Designing a nanobody against a dirigent protein

An arginine, long and positively charged, sits among the strands that form this site on a dirigent protein from Nepetoideae. All structures and binding outcomes here are computed, with no experimental measurements behind them.

Target: MARKLMLFHMLMALSMLTARLEARGKFPIVHFIDAMSRPIDLHIRSGGLSSSAQLQPGQDYGMRLKVDDVHSVMSVCGSTFASFNAYEPARDKGYAAVFWRGSYKGFYMSHNKVHWNLVARWEYE

Starting nanobody: QVQLQESGGGLVQAGGSLRLSCTASGRTFNIFAMGWFRQAPGKDREFVAAIRWSSGSTDNAGSVKGRFTISRDNAKNTVYLQMNSLKPEDTAVYYCAASFFKSITDEEWYDYWGQGTQVTVSS

The predicted pose of the binder on its target:
């Protein structure tokens, strides 16, 4: 009785640990942060699938990736746009997160929210 | 969700003209470009022409440059393809497409497609 119960608990614990490790180790979360005083539209495409979101000032929108390929973004703010790759396997695989901050110059990227690089400026068409 | 409705296809003699129309409906806000692609029997689908929604600037495939003109009516969410000096090799199903992304000559970047309209150019 006690041996069979201990084995059951060990198998349950192993199964839950395995599930956590698989979820933790899949792909980074891509964050989009609206650091402007106006809404930002995002159109995101990967693997033939598209989605869109609108960010409000101060919003941090997290997107967990389902595939390990390039995720392309067209962002619109008023009459301007910015285009960038929000996820690239060669650049971003191995990090827990990729952060994108939309500010008055354009989109800055960071893996740690400490060091930011301007990647895409706002453009007129 | 964007729905595209095409019209204007048909049978025409070589040297003739046709005008195709495509109206977008649904969530059309922020469409970056609309374009025309075509597929002839036994061939891959190919780019014909596209127009950027905001600027109105256009891009045409070399094979139709000078003969086909893409234009738009913003108030009607409609694009047009004026096809002049038609040749038998223009015979194809013509597809309207819409994109939210700035790569406008590559069909992979177009997520929304019409049903296609047949254009047949007889000798």
């Amino acid at each position: 009785m006690a041996r069979k119960l201990m084995l059951f608990h060990m198998l349950m614990a192993l199964s839950m640990l395995t599930a956590r490790l698989e979820a933790r180790g899949k792909f980074p979360i891509v964050h989009f942060i609206d650091a402007m005083s106006r809404p930002i539209d995002l159109h995101i495409r990967s693997g033939g699938l598209s989605s869109s979101a609108q960010l409000q000032p101060g919003q941090d929108y997290g997107m967990r990736l389902k595939v390990d390929d390039v995720h392309s973004v067209m962002s619109v703010c008023g009459s301007t746009f910015a285009s960038f790759n929000a996820y690239e396997p060669a650049r971003d695989k191995g990090y827990a997160a990729v952060f994108w901050r939309g500010s008055y110059k354009g989109f800055y990227m960071s893996h740690n929210k400490v060091h930011w690089n301007l990647v895409a400026r706002w453009e007129y068409e | 969700q964007v729905q595209l409705q095409e019209s204007g296809g048909g049978l025409v003699q070589a040297g003739g003209s046709l005008r195709l129309s495509c109206t977008a409906s649904g969530r059309t806000f922020n469409i970056f470009a609309m374009g025309w692609f075509r597929q002839a029997p036994g061939k891959d689908r190919e780019f014909v022409a596209a127009i950027r929604w905001s600027s109105g600037s256009t891009d045409n495939a070399g094979s139709v440059k000078g003969r086909f003109t893409i234009s738009r009516d913003n108030a009607k969410n409609t694009v047009y393809l004026q096809m002049n000096s038609l040749k038998p090799e223009d015979t194809a199903v013509y597809y309207c497409a819409a994109s939210f992304f700035k790569s406008i000559t590559d069909e992979e970047w177009y997520d929304y497609w019409g049903q296609g309209t047949q254009v047949t150019v007889s000798s």

Numbering runs sequentially along each chain, not by an antibody scheme. Mutations are always in the binder, and each step modifies the running best.

Step 1. Q: How does N30->Q + F32->D + R52->K fare against the starting design? A: Far worse, by prediction, with no reliable pose. In CDR1, N30 hydrogen-bonds to target D41 and H43, while F32 lies against target M74, F81 and E125. Aspartate plausibly suits that greasy, partly acidic patch poorly. Binder R52 only grazes the target.

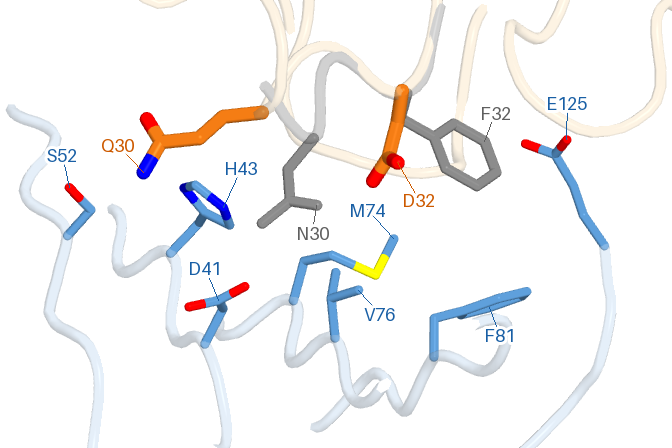
N30->Q + F32->D on the earlier pose near target D41, H43, M74 and F81, with old side chains gray, new ones orange and target residues blue. The close-ups each come from a single predicted structure, whose polar contacts are dashed; the description keeps to bonds found in a majority of the models.

Step 2. Q: Would S54->F + S55->T + F101->L help or hurt the predicted interaction? A: Hurt, badly. Both CDR2 serines make backbone hydrogen bonds to target E125, and F101 in CDR3 spreads across target H43, I44, R45 and M74. Leucine may cover too little, but the variant docks too uncertainly to tell.

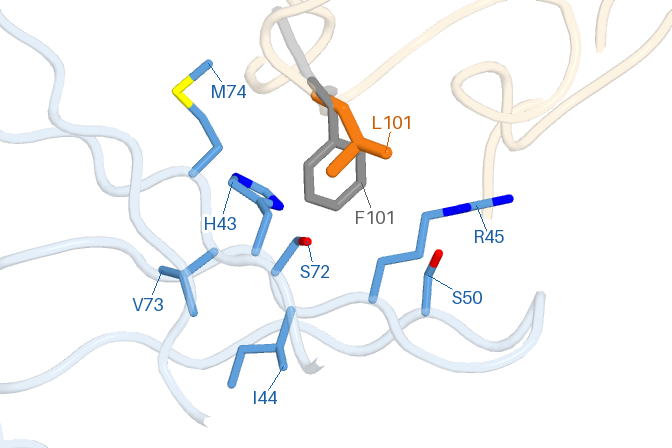
F101->L on the earlier pose, near target H43, I44, R45 and M74.

Step 3. Q: If we make S54->R + F100->Y + D111->T, do we lose predicted affinity? A: No, we gain it, and this becomes the running best. Binder R54 keeps the backbone bond to target E125 and also reaches target S79; its positive charge may suit the nearby glutamate. Y100 rests on target H43 as phenylalanine did. T111 gives up a salt bridge to target R45 and now just brushes target S50, so that charge pair appears dispensable.

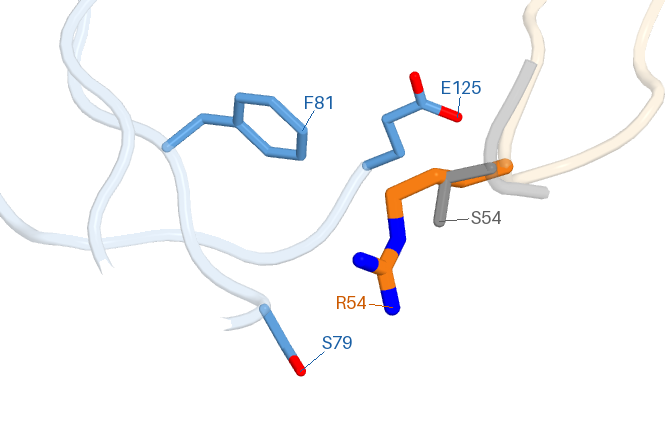
S54->R beside target S79, F81 and E125.

Step 4. Q: Consider F29->H + S57->N. Does it raise, lower or preserve computed binding? A: It roughly preserves it, and the running best stays. Either ring at binder position 29 only skims target D41, and neither residue at 57 makes lasting contact.

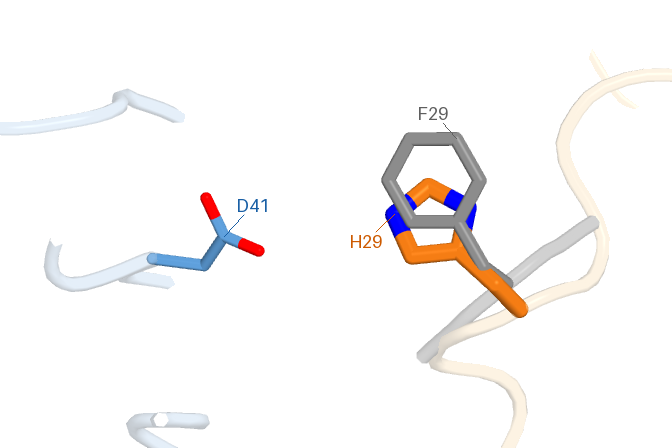
F29->H beside target D41.

Step 5. Q: Would swapping the running best for S55->G + K102->G + T111->D improve our hit? A: No, a large predicted setback, without a dependable pose. Glycines remove the S55 side chain that bonds to target E125 and the K102 chain lying along target M74 and S83, and may loosen both loops. D111 was in the starting design, making it a less likely cause.

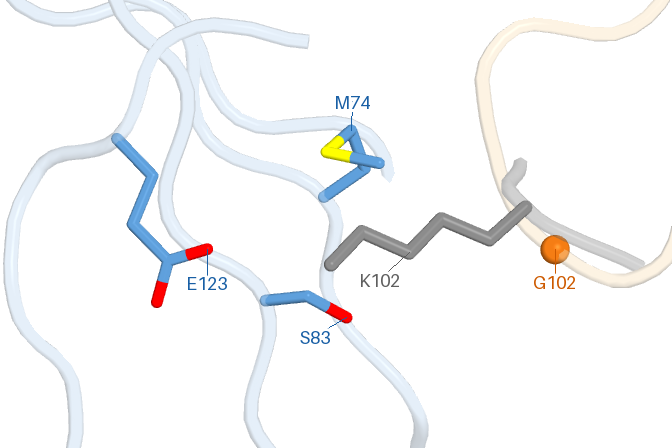
K102->G on the earlier pose, near target M74, S83 and E123.

Step 6. Q: How does R54->K + Y100->T compare with the running best? A: It is modelled as far worse and finds no clear pose. Lysine keeps the charge near target E125 but lacks arginine's broad, hydrogen-bonding tip. Threonine removes the ring resting on target H43. Either could matter.

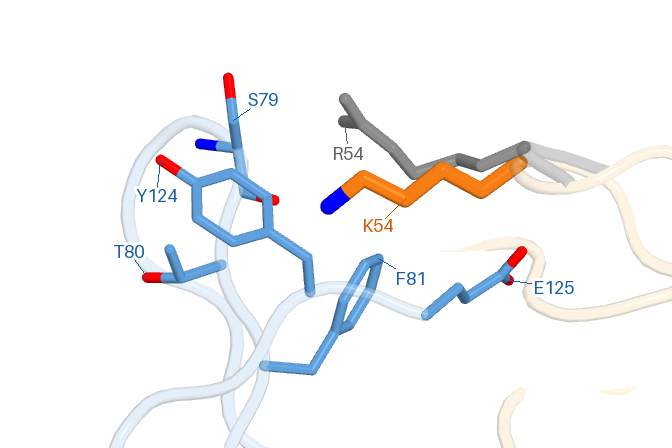
R54->K on the earlier pose, near target S79, F81 and E125.

Step 7. Q: Would W53->H + K102->S help or hurt? A: Hurt, severely, in the model, leaving the pose uncertain. Binder W53 hardly meets target E125, though it might support CDR2. Serine is probably too short to replace K102 against target M74 and S83, echoing the glycine variant.

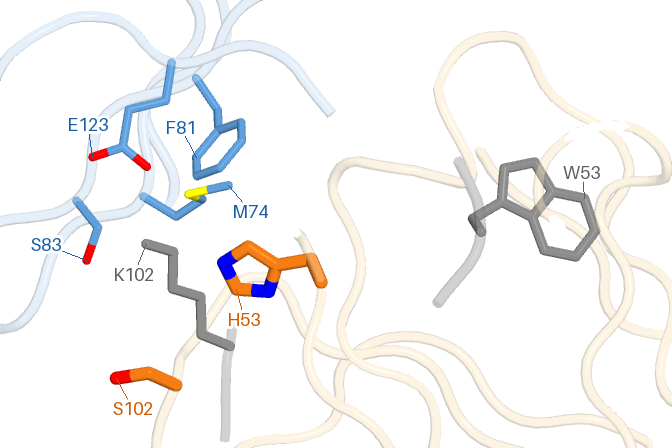
W53->H + K102->S near target M74, F81, S83 and E123.

Step 8. Q: If we make R54->S + Y100->V, do we lose affinity? A: Yes, predicted affinity falls steeply and no convincing pose remains. Serine at binder position 54 already bonded to target E125 in the starting design, so suspicion falls on valine. Together with step 6, this suggests that target H43 prefers an aromatic neighbor at binder position 100.

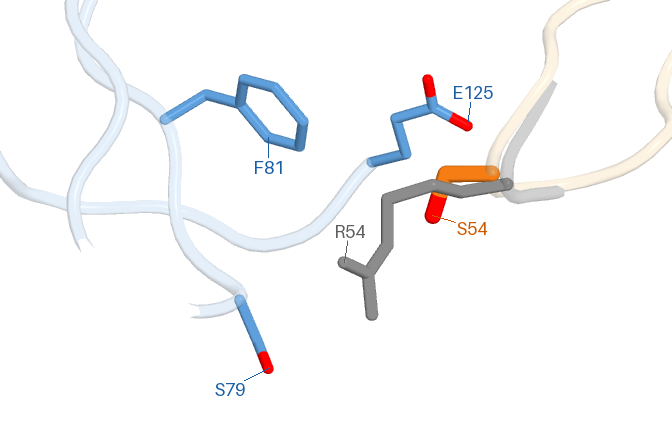
R54->S on the earlier pose, near target S79, F81 and E125.

Step 9. Q: Consider F29->Y + F101->E. What happens to computed binding? A: It drops sharply, and docking becomes unreliable. Binder position 29 is peripheral and has tolerated histidine. The likelier problem is losing F101: glutamate might pair with target R45, but is a poor partner for target I44 and M74.

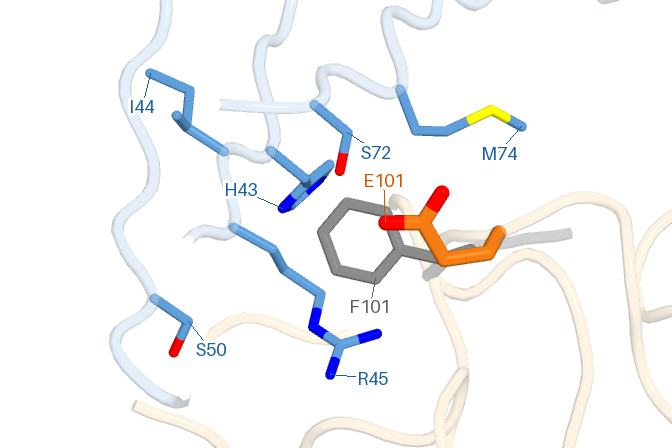
F101->E near target H43, I44, R45 and M74.

Step 10. Q: Would switching to E108->A + W109->Q improve our hit? A: No, the model gives a major setback and no trustworthy pose. In the running best, E108 holds target R45 through a backbone hydrogen bond and a salt bridge, while W109 lies against target R45 and S72. Losing both the charge and the broad ring probably leaves the arginine poorly covered.

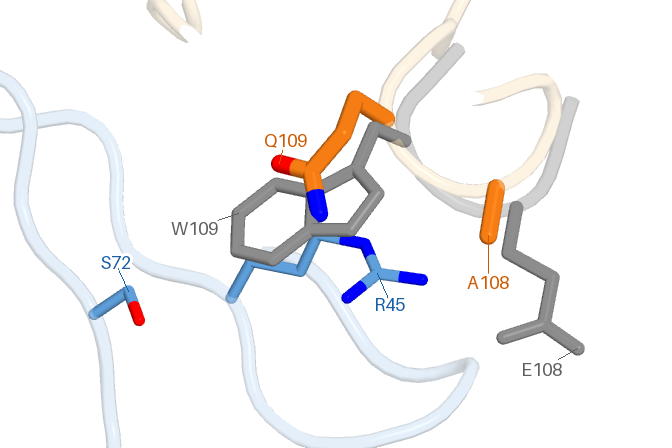
E108->A + W109->Q near target R45 and S72.

Step 11. Q: How does S57->N + E108->Y fare against the running best? A: Better, by prediction, and both mutations carry forward. Binder Y108 keeps the backbone bond to target R45, trades the salt bridge for packing against R45 and G48, and hydrogen-bonds to the target backbone at G47 and G48. Elsewhere, binder F101 reaches target V73 and T111 bonds to target S50. N57 makes no lasting contact, so tyrosine is the likelier contributor, though it is not tested alone.

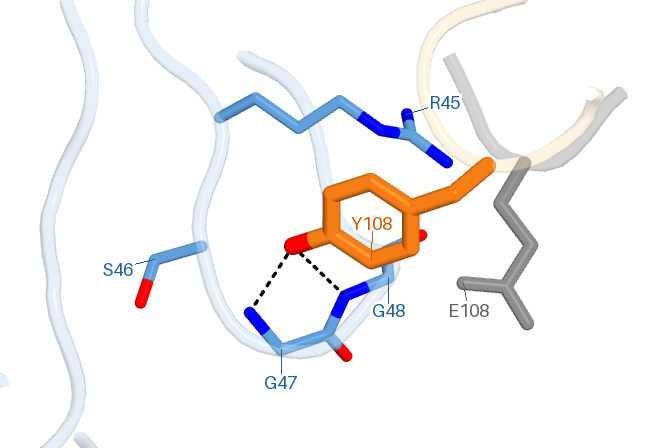
E108->Y beside target R45, S46, G47 and G48.

Step 12. Q: Would S55->Y + Y108->G help or hurt predicted binding? A: Hurt, greatly, with no settled pose. Glycine strips away the ring lying on target R45 and G48. Tyrosine at binder position 55 may also crowd target E125, where a small serine fits.

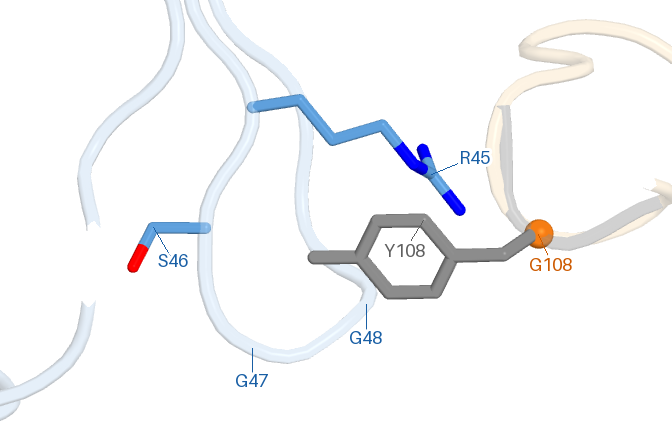
Y108->G on the earlier pose, near target R45, G47 and G48.

Step 13. Q: If we make F32->A + F101->I, do we lose affinity? A: Yes, computed affinity collapses and the pose is in doubt. Both binder rings touch target M74, with F32 extending to target F81 and F101 to target H43, I44, R45 and V73. The replacements remain hydrophobic, which suggests that size and shape matter too.

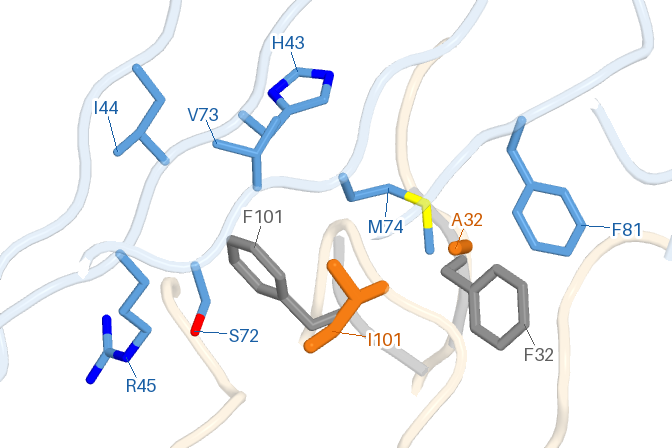
F32->A + F101->I on the earlier pose, near target H43, R45, M74 and F81.

Step 14. Q: Consider Y110->F + T111->R. Does it raise, lower or preserve predicted binding? A: It lowers it greatly, leaving no credible pose. Binder Y110 only grazes target R45, whereas T111 hydrogen-bonds to target S50. Arginine there brings bulk and a positive charge toward R45, which may repel it.

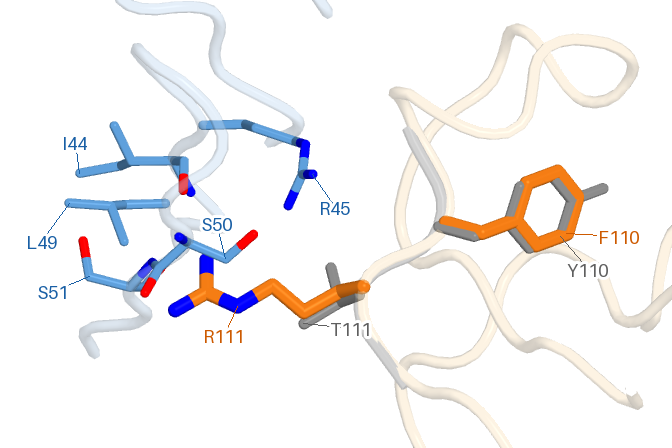
Y110->F + T111->R on the earlier pose, near target R45 and S50.

Step 15. Q: Would adopting N30->H + Y108->H improve our hit? A: No, it is predicted to be much worse and docks uncertainly. Histidine may not reproduce the bonds from binder N30 to target D41 and H43, or tyrosine's reach toward target G47 and G48. The two effects cannot be separated.

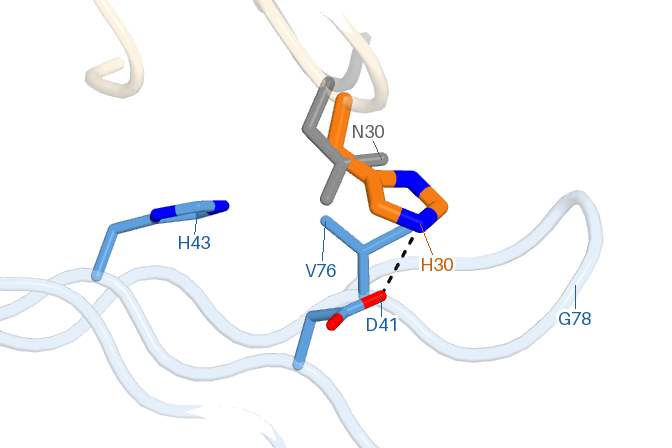
N30->H on the earlier pose, near target D41, H43 and V76.

Step 16. Q: How does I104->V + E107->T compare with the running best? A: It fares better in the model and is kept. Neither CDR3 position makes lasting target contact before or after, and binder Y108 loses its hydrogen bond to target G48. The contacts do not explain the gain.

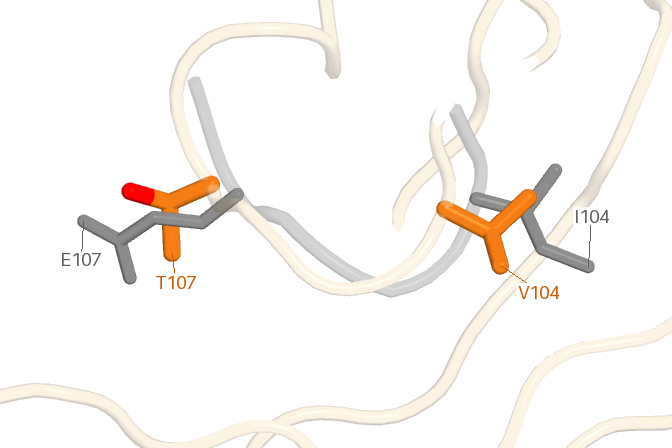
I104->V + E107->T, with no target residue close enough to draw.

The overall best carries S54->R + S57->N + F100->Y + I104->V + E107->T + E108->Y + D111->T. It is predicted to bind far better than the start, with a confidently modelled interface.

Final nanobody: QVQLQESGGGLVQAGGSLRLSCTASGRTFNIFAMGWFRQAPGKDREFVAAIRWRSGNTDNAGSVKGRFTISRDNAKNTVYLQMNSLKPEDTAVYYCAASYFKSVTDTYWYTYWGQGTQVTVSS

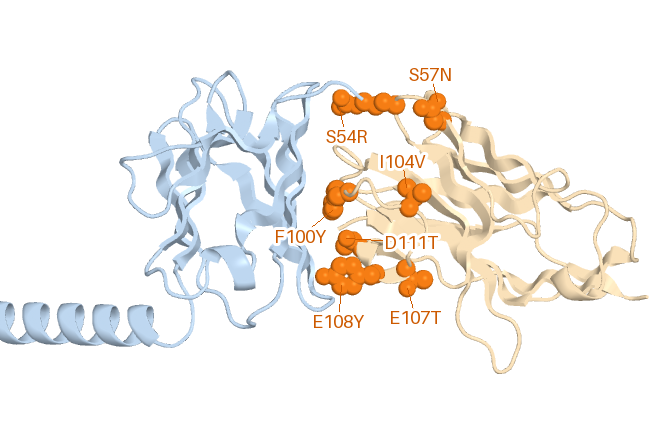
The final complex, with the target pale blue, the binder pale orange and side chains that differ from the start as orange spheres.

What does this target want? Since every step combines mutations, individual preferences are inferences. The predictions favor aromatic cover from the binder: F32 on target M74 and F81, F101 across the target strands bearing H43 and M74, and Y100 on H43. Around target R45, they favor binder Y108 reaching the glycine loop, with W109 nearby on target S72. Salt bridges to R45 appear optional.

They also favor well-fitted polar residues in the binder: N30 for target D41 and H43, R54 and a small S55 for target S79 and E125, and T111 for target S50. The long chain of binder K102 ends up against target M74 and F81. The predictions argue against shrinking the interface rings, putting acids at binder positions 32 or 101, shortening K102, or placing bulk at 55 or positive charge at 111.